Minibinder mutations against ribonuclease VapC

Target, bacterial ribonuclease VapC: MNYLLDTNACIALINGKPISVRHRFQKAIEAGAQVNASTVAVFELWYGVEKSEQKEANTNRLQTFLAGPITLISFEEEDAKTAGAIRAVLEKAGRPIGAYDLLLAGQAVRHNVTLVTANSKEFSRVKRLVWEDWAKS

Starting binder: SKPSQFEKLDKQDEEALKTFKKQLPIKKKLRKIFRKAGYSKEEANILTSEIFGGAGDPNGEKRDEEILENGFFVR

Computed backbone of the complex, before any changes:
């Protein structure tokens, strides 16, 4: 019962919108689940900080989120192998997904964790991937 | 339950939102001034974004709308 947040789920937690993502996060933590964030997602979040008109404030928001009850996981060789296999299957089916989303899918499958994402249309194509949408009411 | 890190962020965002909402009419006026001076929509957005401390966002007006709707952290 462990989770991996996609980048948009991290943003929803930071902003508090939709609030259902925070409610599900709190429920998962209270149930003793490990909630992970990938260094791939963290890369995207720091890019968002660098683009921002509020760079100092968004640095604080991101650092506050990262200091919370989440586990940071690095993208490793076994994740790359898993992501590569997923990419090959999706390309054969003619339905590629975004490059960074693919890397997160690889990590979620390799670690046997549930990917938290609102992008069910894209991720439903990954047969071995378990995912949940925390934004649904 | 106990206050979370999110409660601290939400309190900061309430205050920041007041300032941001005061800035929006100024941003709109600046974009209009740049457009009347011959700048494209994208150029007017970039220039306005830079004035308010950003890296120059050609979609700055859309980003402002995203902030109002979804919060200060934008991808």
């Amino acid at each position: 019962m462990n989770y991996l947040l996609d980048t948009n789920a991290c943003i929803a937690l930071i902003n508090g919108k939709p609030i259902s993502v925070r409610h599900r996060f709190q429920k998962a933590i209270e149930a003793g689940a490990q909630v992970n964030a990938s260094t791939v997602a963290v890369f995207e979040l720091w890019y968002g900080v660098e683009k921002s008109e509020q760079k100092e404030a968004n640095t604080n928001r991101l650092q506050t989120f990262l200091a919370g009850p989440i586990t940071l996981i690095s993208f490793e060789e076994e994740d790359a192998k898993t992501a590569g296999a997923i990419r090959a299957v999706l390309e054969k089916a003619g339905r590629p997904i975004g490059a960074y989303d693919l890397l997160l899918a690889g990590q979620a499958v390799r670690h046997n964790v549930t990917l938290v994402t609102a992008n069910s249309k894209e991720f439903s194509r990954v047969k071995r991937l378990v995912w949940e949408d925390w934004a649904k009411s | 339950s106990k206050p979370s890190q999110f409660e601290k962020l939400d309190k900061q965002d309430e205050e920041a939102l007041k300032t941001f909402k005061k800035q929006l009419p100024i941003k709109k006026k600046l974009r209009k001034i740049f457009r009347k001076a011959g700048y494209s929509k994208e150029e007017a957005n970039i220039l306005t974004s830079e004035i308010f401390g950003g890296a120059g966002d050609p979609n700055g007006e859309k980003r402002d709308e995203e902030i109002l709707e979804n919060g200060f952290f934008v991808r």

All structures and binding effects described here were predicted by computation, not measured in a laboratory.

1. Mutating binder aspartate 13 to tyrosine and asparagine 70 to aspartate lowered predicted affinity. Asp13 had formed a salt bridge with target Arg61, which the uncharged tyrosine only grazed. Position 70 kept its backbone hydrogen bond to target Asn15, so the lost bridge seemed the likelier cause. The starting binder remained the parent sequence.

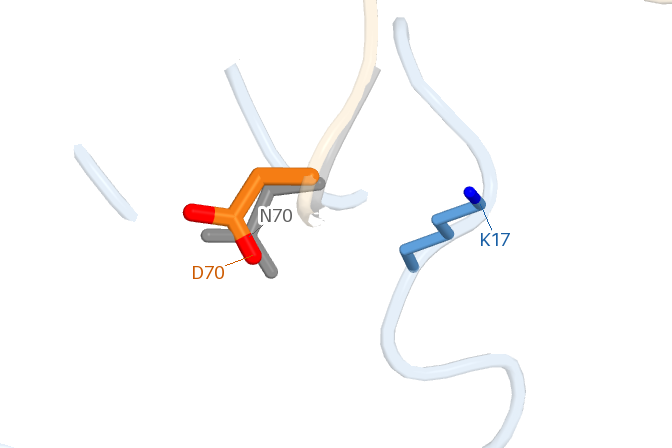
Asparagine 70 to aspartate near target Lys17, with the old side chain gray, the new one orange and target residues blue. Throughout, dashed lines are the polar contacts of just the one model drawn; a bond that most other predictions lack is treated as absent in the text.

2. Glutamine 5 to tryptophan, glutamate 69 to lysine and phenylalanine 72 to valine came out ahead in the prediction. Gln5 had rested against target Thr64; the broad indole also covered target Phe25, Phe65, Gly68 and Pro69 and hydrogen-bonded to the Thr64 backbone. That burial plausibly outweighed the loss of Phe72's packing and backbone hydrogen bonds, while position 69 stayed peripheral. All three mutations entered the parent sequence.

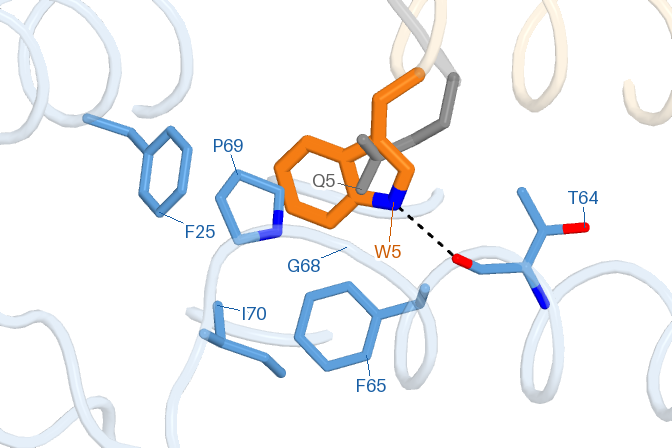
Glutamine 5 to tryptophan among target Phe25, Thr64, Phe65 and Pro69.

3. Lysine 8 to alanine, leucine 9 to histidine and asparagine 70 to leucine gave a predicted loss. Ala8 scarcely reached target Thr64, where the lysine had packed, and the more polar His9 exchanged target Arg61 for Phe65. Either could have contributed; Leu70 preserved the backbone bond to target Asn15.

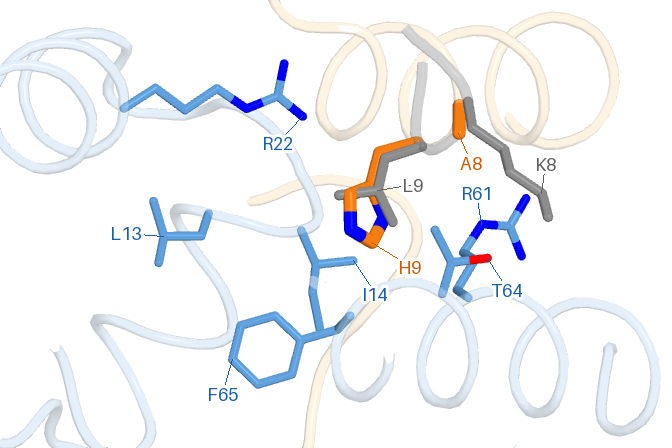
Leucine 9 to histidine and lysine 8 to alanine near target Ile14, Arg61, Thr64 and Phe65.

4. Aspartate 13 to asparagine with valine 72 to threonine was predicted to be advantageous. Asn13 replaced the salt bridge to target Arg61 with a hydrogen bond and also bonded to the target backbone at Ile14 and Asn15. Unlike the loosely placed valine, Thr72 hydrogen-bonded to Arg61 and made a backbone bond with Asn15. This polar network probably explained the gain, and both mutations joined the parent sequence.

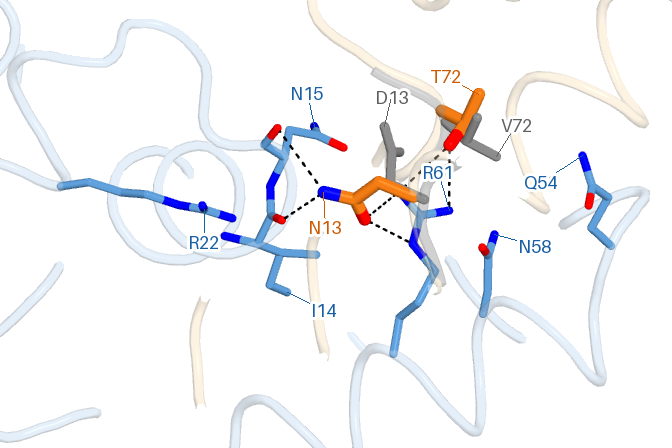
Aspartate 13 to asparagine and valine 72 to threonine around target Ile14, Asn15 and Arg61.

5. Proline 3 to leucine, glutamine 12 to arginine and glycine 54 to valine were expected to hurt. Arg12 added packing against target Asn60, and Val54 against target Glu53. However, binder Lys8 and Leu9 lost their respective contacts with target Thr64 and Arg61, and the backbone bond between binder Ala55 and target Lys51 disappeared, perhaps outweighing the additions.

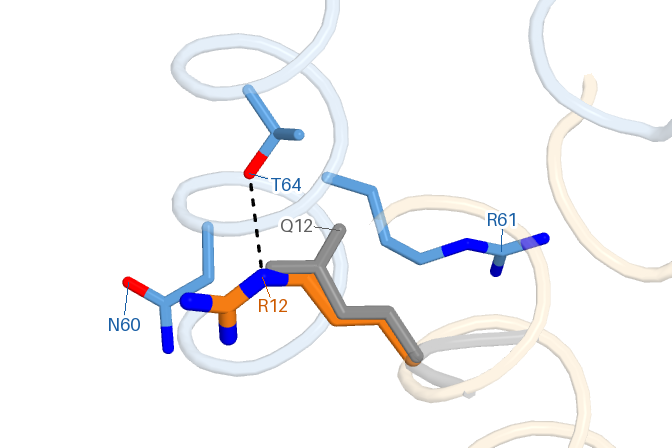
Glutamine 12 to arginine beside target Asn60, Arg61 and Thr64.

6. Lysine 69 to glutamate and asparagine 70 to serine left predicted affinity about level, so the parent sequence stayed. Position 69 only brushed target Lys17 with either charge, and Ser70 retained the backbone bond to target Asn15.

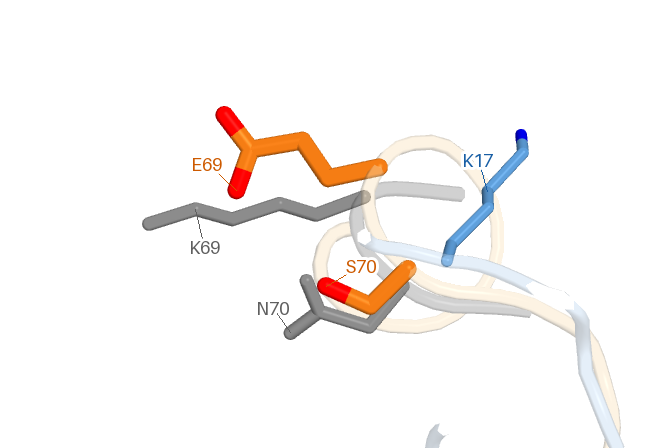
Asparagine 70 to serine and lysine 69 to glutamate near target Lys17.

7. Lysine 69 to methionine and valine 74 to alanine were predicted to be tolerated, but were not retained. Both positions had only glancing target contacts before and after, which suggested that little depended on these side chains.

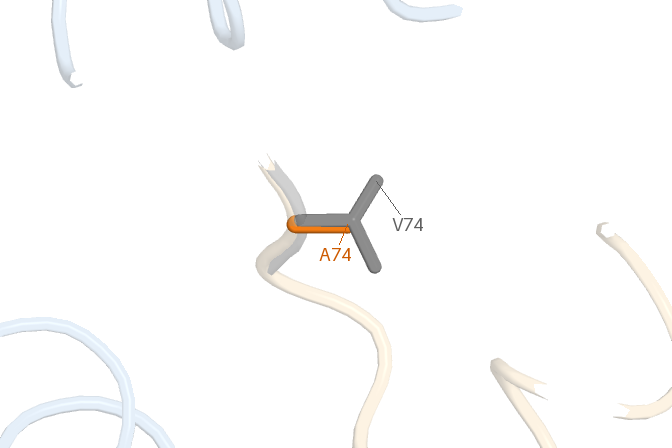
Valine 74 to alanine, with no target residue close enough to draw.

8. The mutant with phenylalanine 20 to asparagine, phenylalanine 73 to asparagine and arginine 75 to threonine came out behind in the prediction. Asn73 gave up the ring's hydrophobic contacts with target Ile11, Ile14, Val49 and Leu62. Thr75 lost the salt bridge to target Glu44 and the hydrogen bond to target Asn8. A new bond from Asn20 to target Gln54 apparently could not compensate.

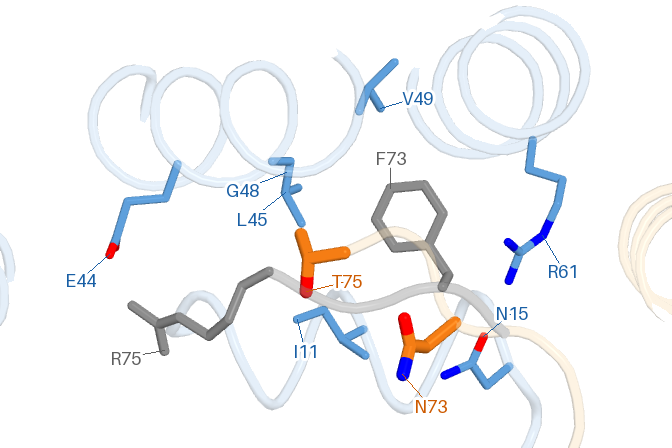
Phenylalanine 73 to asparagine and arginine 75 to threonine near target Ile11, Glu44, Val49 and Arg61.

9. Tryptophan 5 to tyrosine and phenylalanine 6 to aspartate were predicted to be damaging. The smaller Tyr5 no longer covered target Phe25 or Thr64, while Asp6 kept target Arg22 but lost Leu13 and Phe25. Uncovering this largely nonpolar patch and placing a charge beside it were the probable costs.

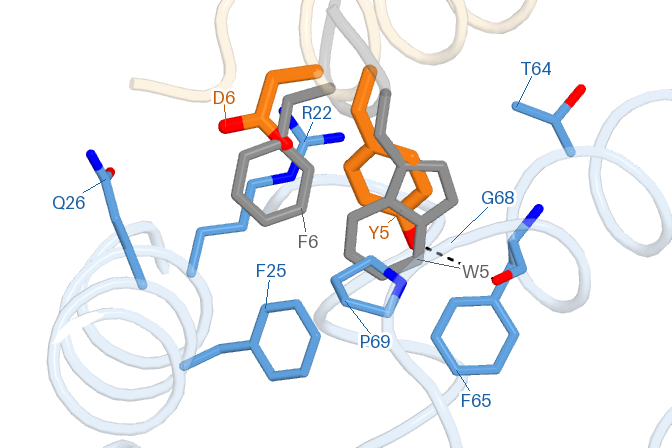
Tryptophan 5 to tyrosine and phenylalanine 6 to aspartate against target Arg22, Phe25 and Phe65.

10. With lysine 69 to histidine and asparagine 70 to glutamine, predicted affinity hardly moved, and neither mutation was kept. The faint contact with target Lys17 and the backbone bond to target Asn15 persisted, consistent with a bond that required no particular side chain.

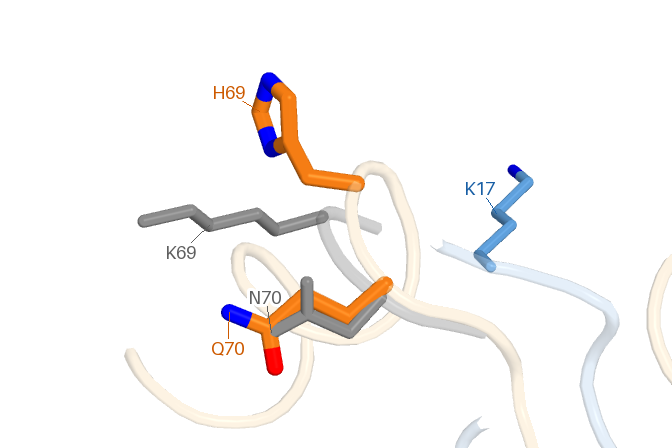
Asparagine 70 to glutamine and lysine 69 to histidine near target Lys17.

11. Glutamine 12 to leucine plus alanine 55 to tyrosine was neutral in the prediction, leaving the parent sequence unchanged. Leu12 traded a hydrogen bond to target Thr64 for packing against target Asn60, possibly an even exchange. Tyr55 engaged target Lys51 as alanine had.

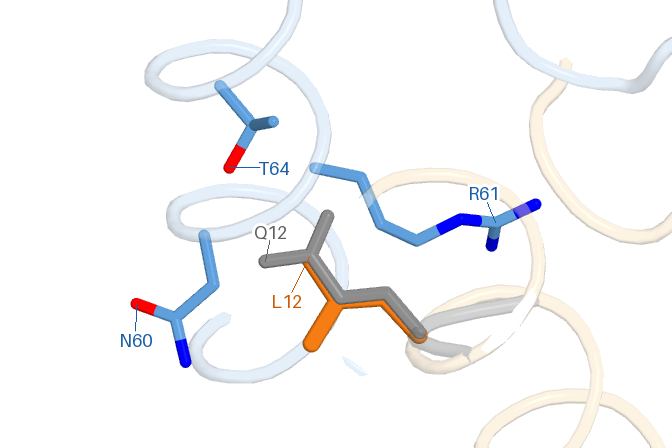
Glutamine 12 to leucine beside target Asn60, Arg61 and Thr64.

12. After leucine 9 to phenylalanine and asparagine 13 to glutamine, predicted affinity was lower. Phe9 gained target Leu13 and Phe65 but left Arg61. Gln13, a methylene longer than asparagine, kept its bond to target Asn15 but lost those to Ile14 and Arg61. Fit seemed to matter more here than added bulk.

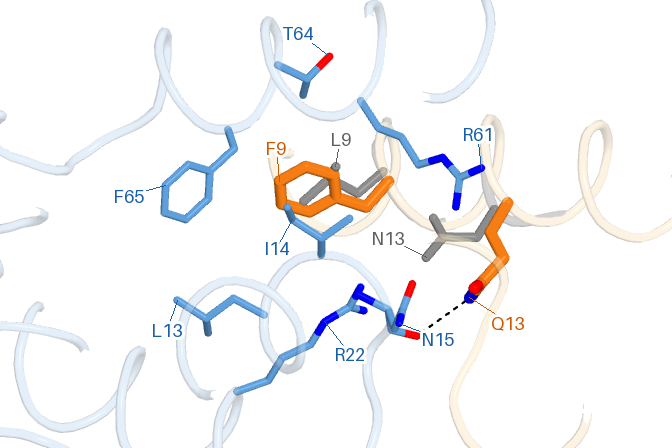
Leucine 9 to phenylalanine and asparagine 13 to glutamine among target Ile14, Asn15, Arg61 and Phe65.

13. Glutamine 12 to tyrosine, alanine 16 to lysine and glycine 71 to leucine produced a large predicted loss. Gln12 and Ala16 had both lain against target Arg61, so crowding or charge repulsion was conceivable. The mutant could not be placed reliably on the target, however, so its contacts offered no explanation.

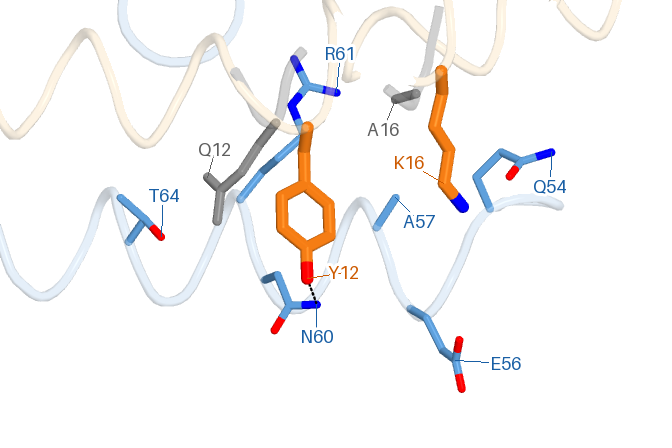
Glutamine 12 to tyrosine and alanine 16 to lysine with target Gln54, Asn60, Arg61 and Thr64.

14. Arginine 63 to proline, threonine 72 to isoleucine and phenylalanine 73 to valine came out far behind in the prediction. The binder shifted: Ile72 lacked the hydrogen bonds to target Asn15 and Arg61, Val73 lost the ring's extensive packing, and binder Arg75 left target Thr7 and Asn8. Proline may also have disrupted the binder's third helix.

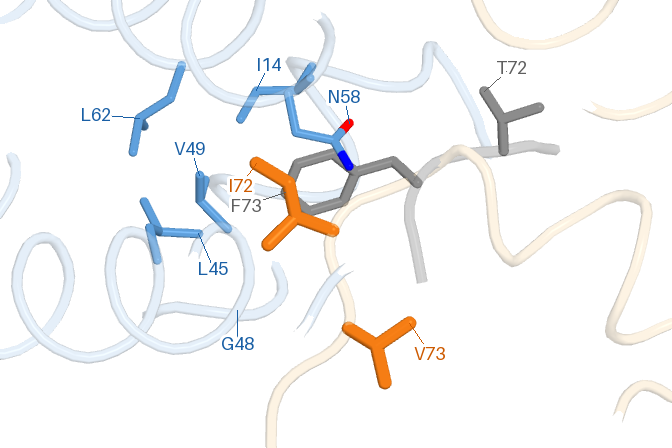
Phenylalanine 73 to valine and threonine 72 to isoleucine near target Leu45, Gly48 and Val49, with the old binder overlaid on the new pose.

15. Phenylalanine 6 to glutamate and threonine 72 to aspartate reduced predicted affinity. Glu6 lost target Leu13 and Phe25, as Asp6 had, again suggesting that an acid suited this patch poorly. Asp72 gained a salt bridge with target Arg61 and a hydrogen bond to target Gln54, but surrendered the backbone bond to Asn15.

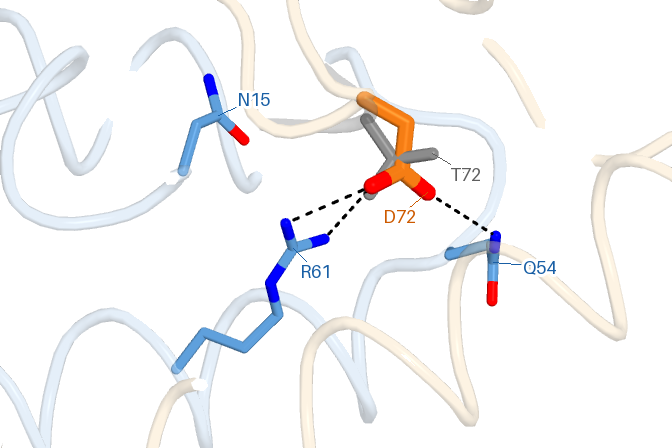
Threonine 72 to aspartate near target Asn15, Gln54 and Arg61.

16. Glycine 53 to alanine and alanine 55 to phenylalanine made little predicted difference and were not carried forward. These loop positions kept their respective backbone bonds to target Lys55 and Lys51. The ring's extra packing against target Glu50 brought no evident benefit.

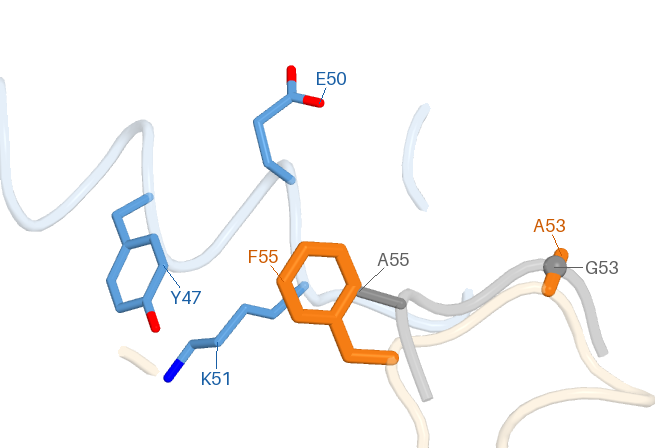
Alanine 55 to phenylalanine and glycine 53 to alanine near target Tyr47, Glu50 and Lys51.

17. Proline 3 to glutamate, lysine 69 to glutamate and threonine 72 to leucine were expected to hurt. Position 3 had little target contact to lose, and Glu69 had been tolerated in mutant 6. Suspicion therefore fell on the nonpolar Leu72, which lacked threonine's hydrogen bonds to target Asn15 and Arg61.

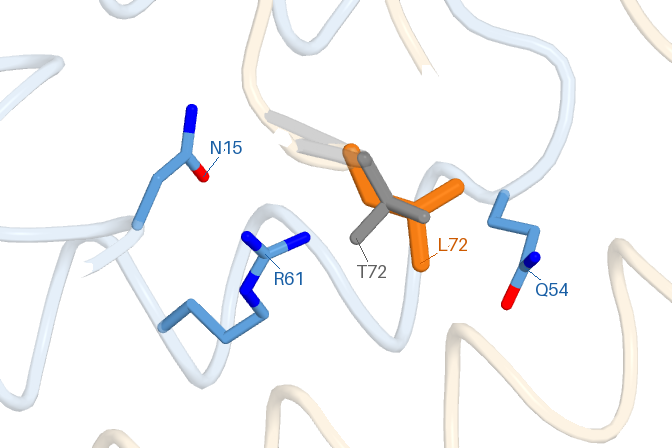
Threonine 72 to leucine near target Asn15, Gln54 and Arg61.

18. Leucine 9 to tyrosine with lysine 27 to arginine was predicted to be severely damaging. Arg27 preserved the salt bridge to target Glu53. Tyr9, like histidine and phenylalanine before it, reached target Phe65 and lost Arg61. Further along the first helix, binder Gln12 lost its bond to target Thr64, and binder Ala16 and Thr19 their contacts with target Gln54, suggesting that the ring had displaced the helix.

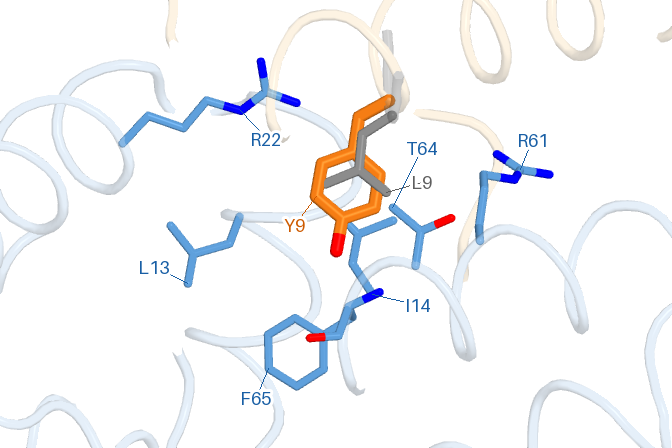
Leucine 9 to tyrosine among target Ile14, Arg61, Thr64 and Phe65.

The best design was mutant 4: SKPSWFEKLDKQNEEALKTFKKQLPIKKKLRKIFRKAGYSKEEANILTSEIFGGAGDPNGEKRDEEILKNGTFVR

It differed from the start by Trp5, Asn13, Lys69 and Thr72, with much higher predicted affinity and a confidently modelled interface.

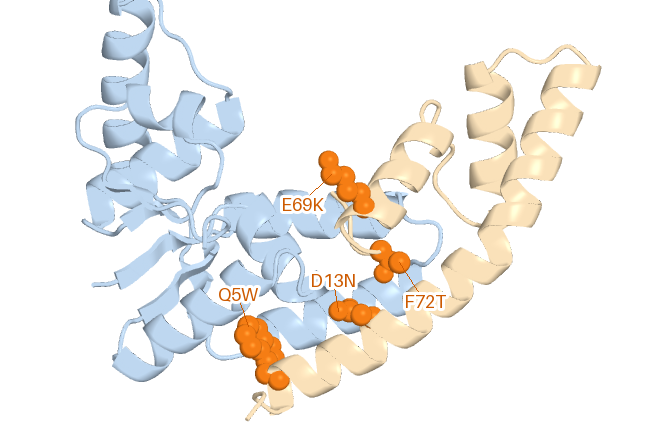
The final complex, with the target pale blue, the binder pale orange and side chains that differ from the start as orange spheres.

On the binder's first helix, the predictions favored large aromatics, Trp5 and Phe6, over the patch around target Phe25, followed by an aliphatic Leu9 and the short amide of Asn13 beside target Ile14 and Arg61. In the binder's tail, they favored a small polar Thr72 near target Asn15 and Arg61, Phe73 among the target's hydrophobic side chains, and a positive Arg75 facing target Glu44. Binder Asp10 and Lys27 supplied salt bridges to target Arg22 and Glu53, although neither charge was ever removed. Binder positions 53, 55 and 70, which made backbone bonds, accepted substitutions, as did the peripheral 69 and 74.

The predictions disfavored acids at binder position 6, rings at 9, longer side chains at 13, leucine or isoleucine at 72, and small replacements at 73. Because every mutant combined mutations, these preferences for individual positions remained inferences.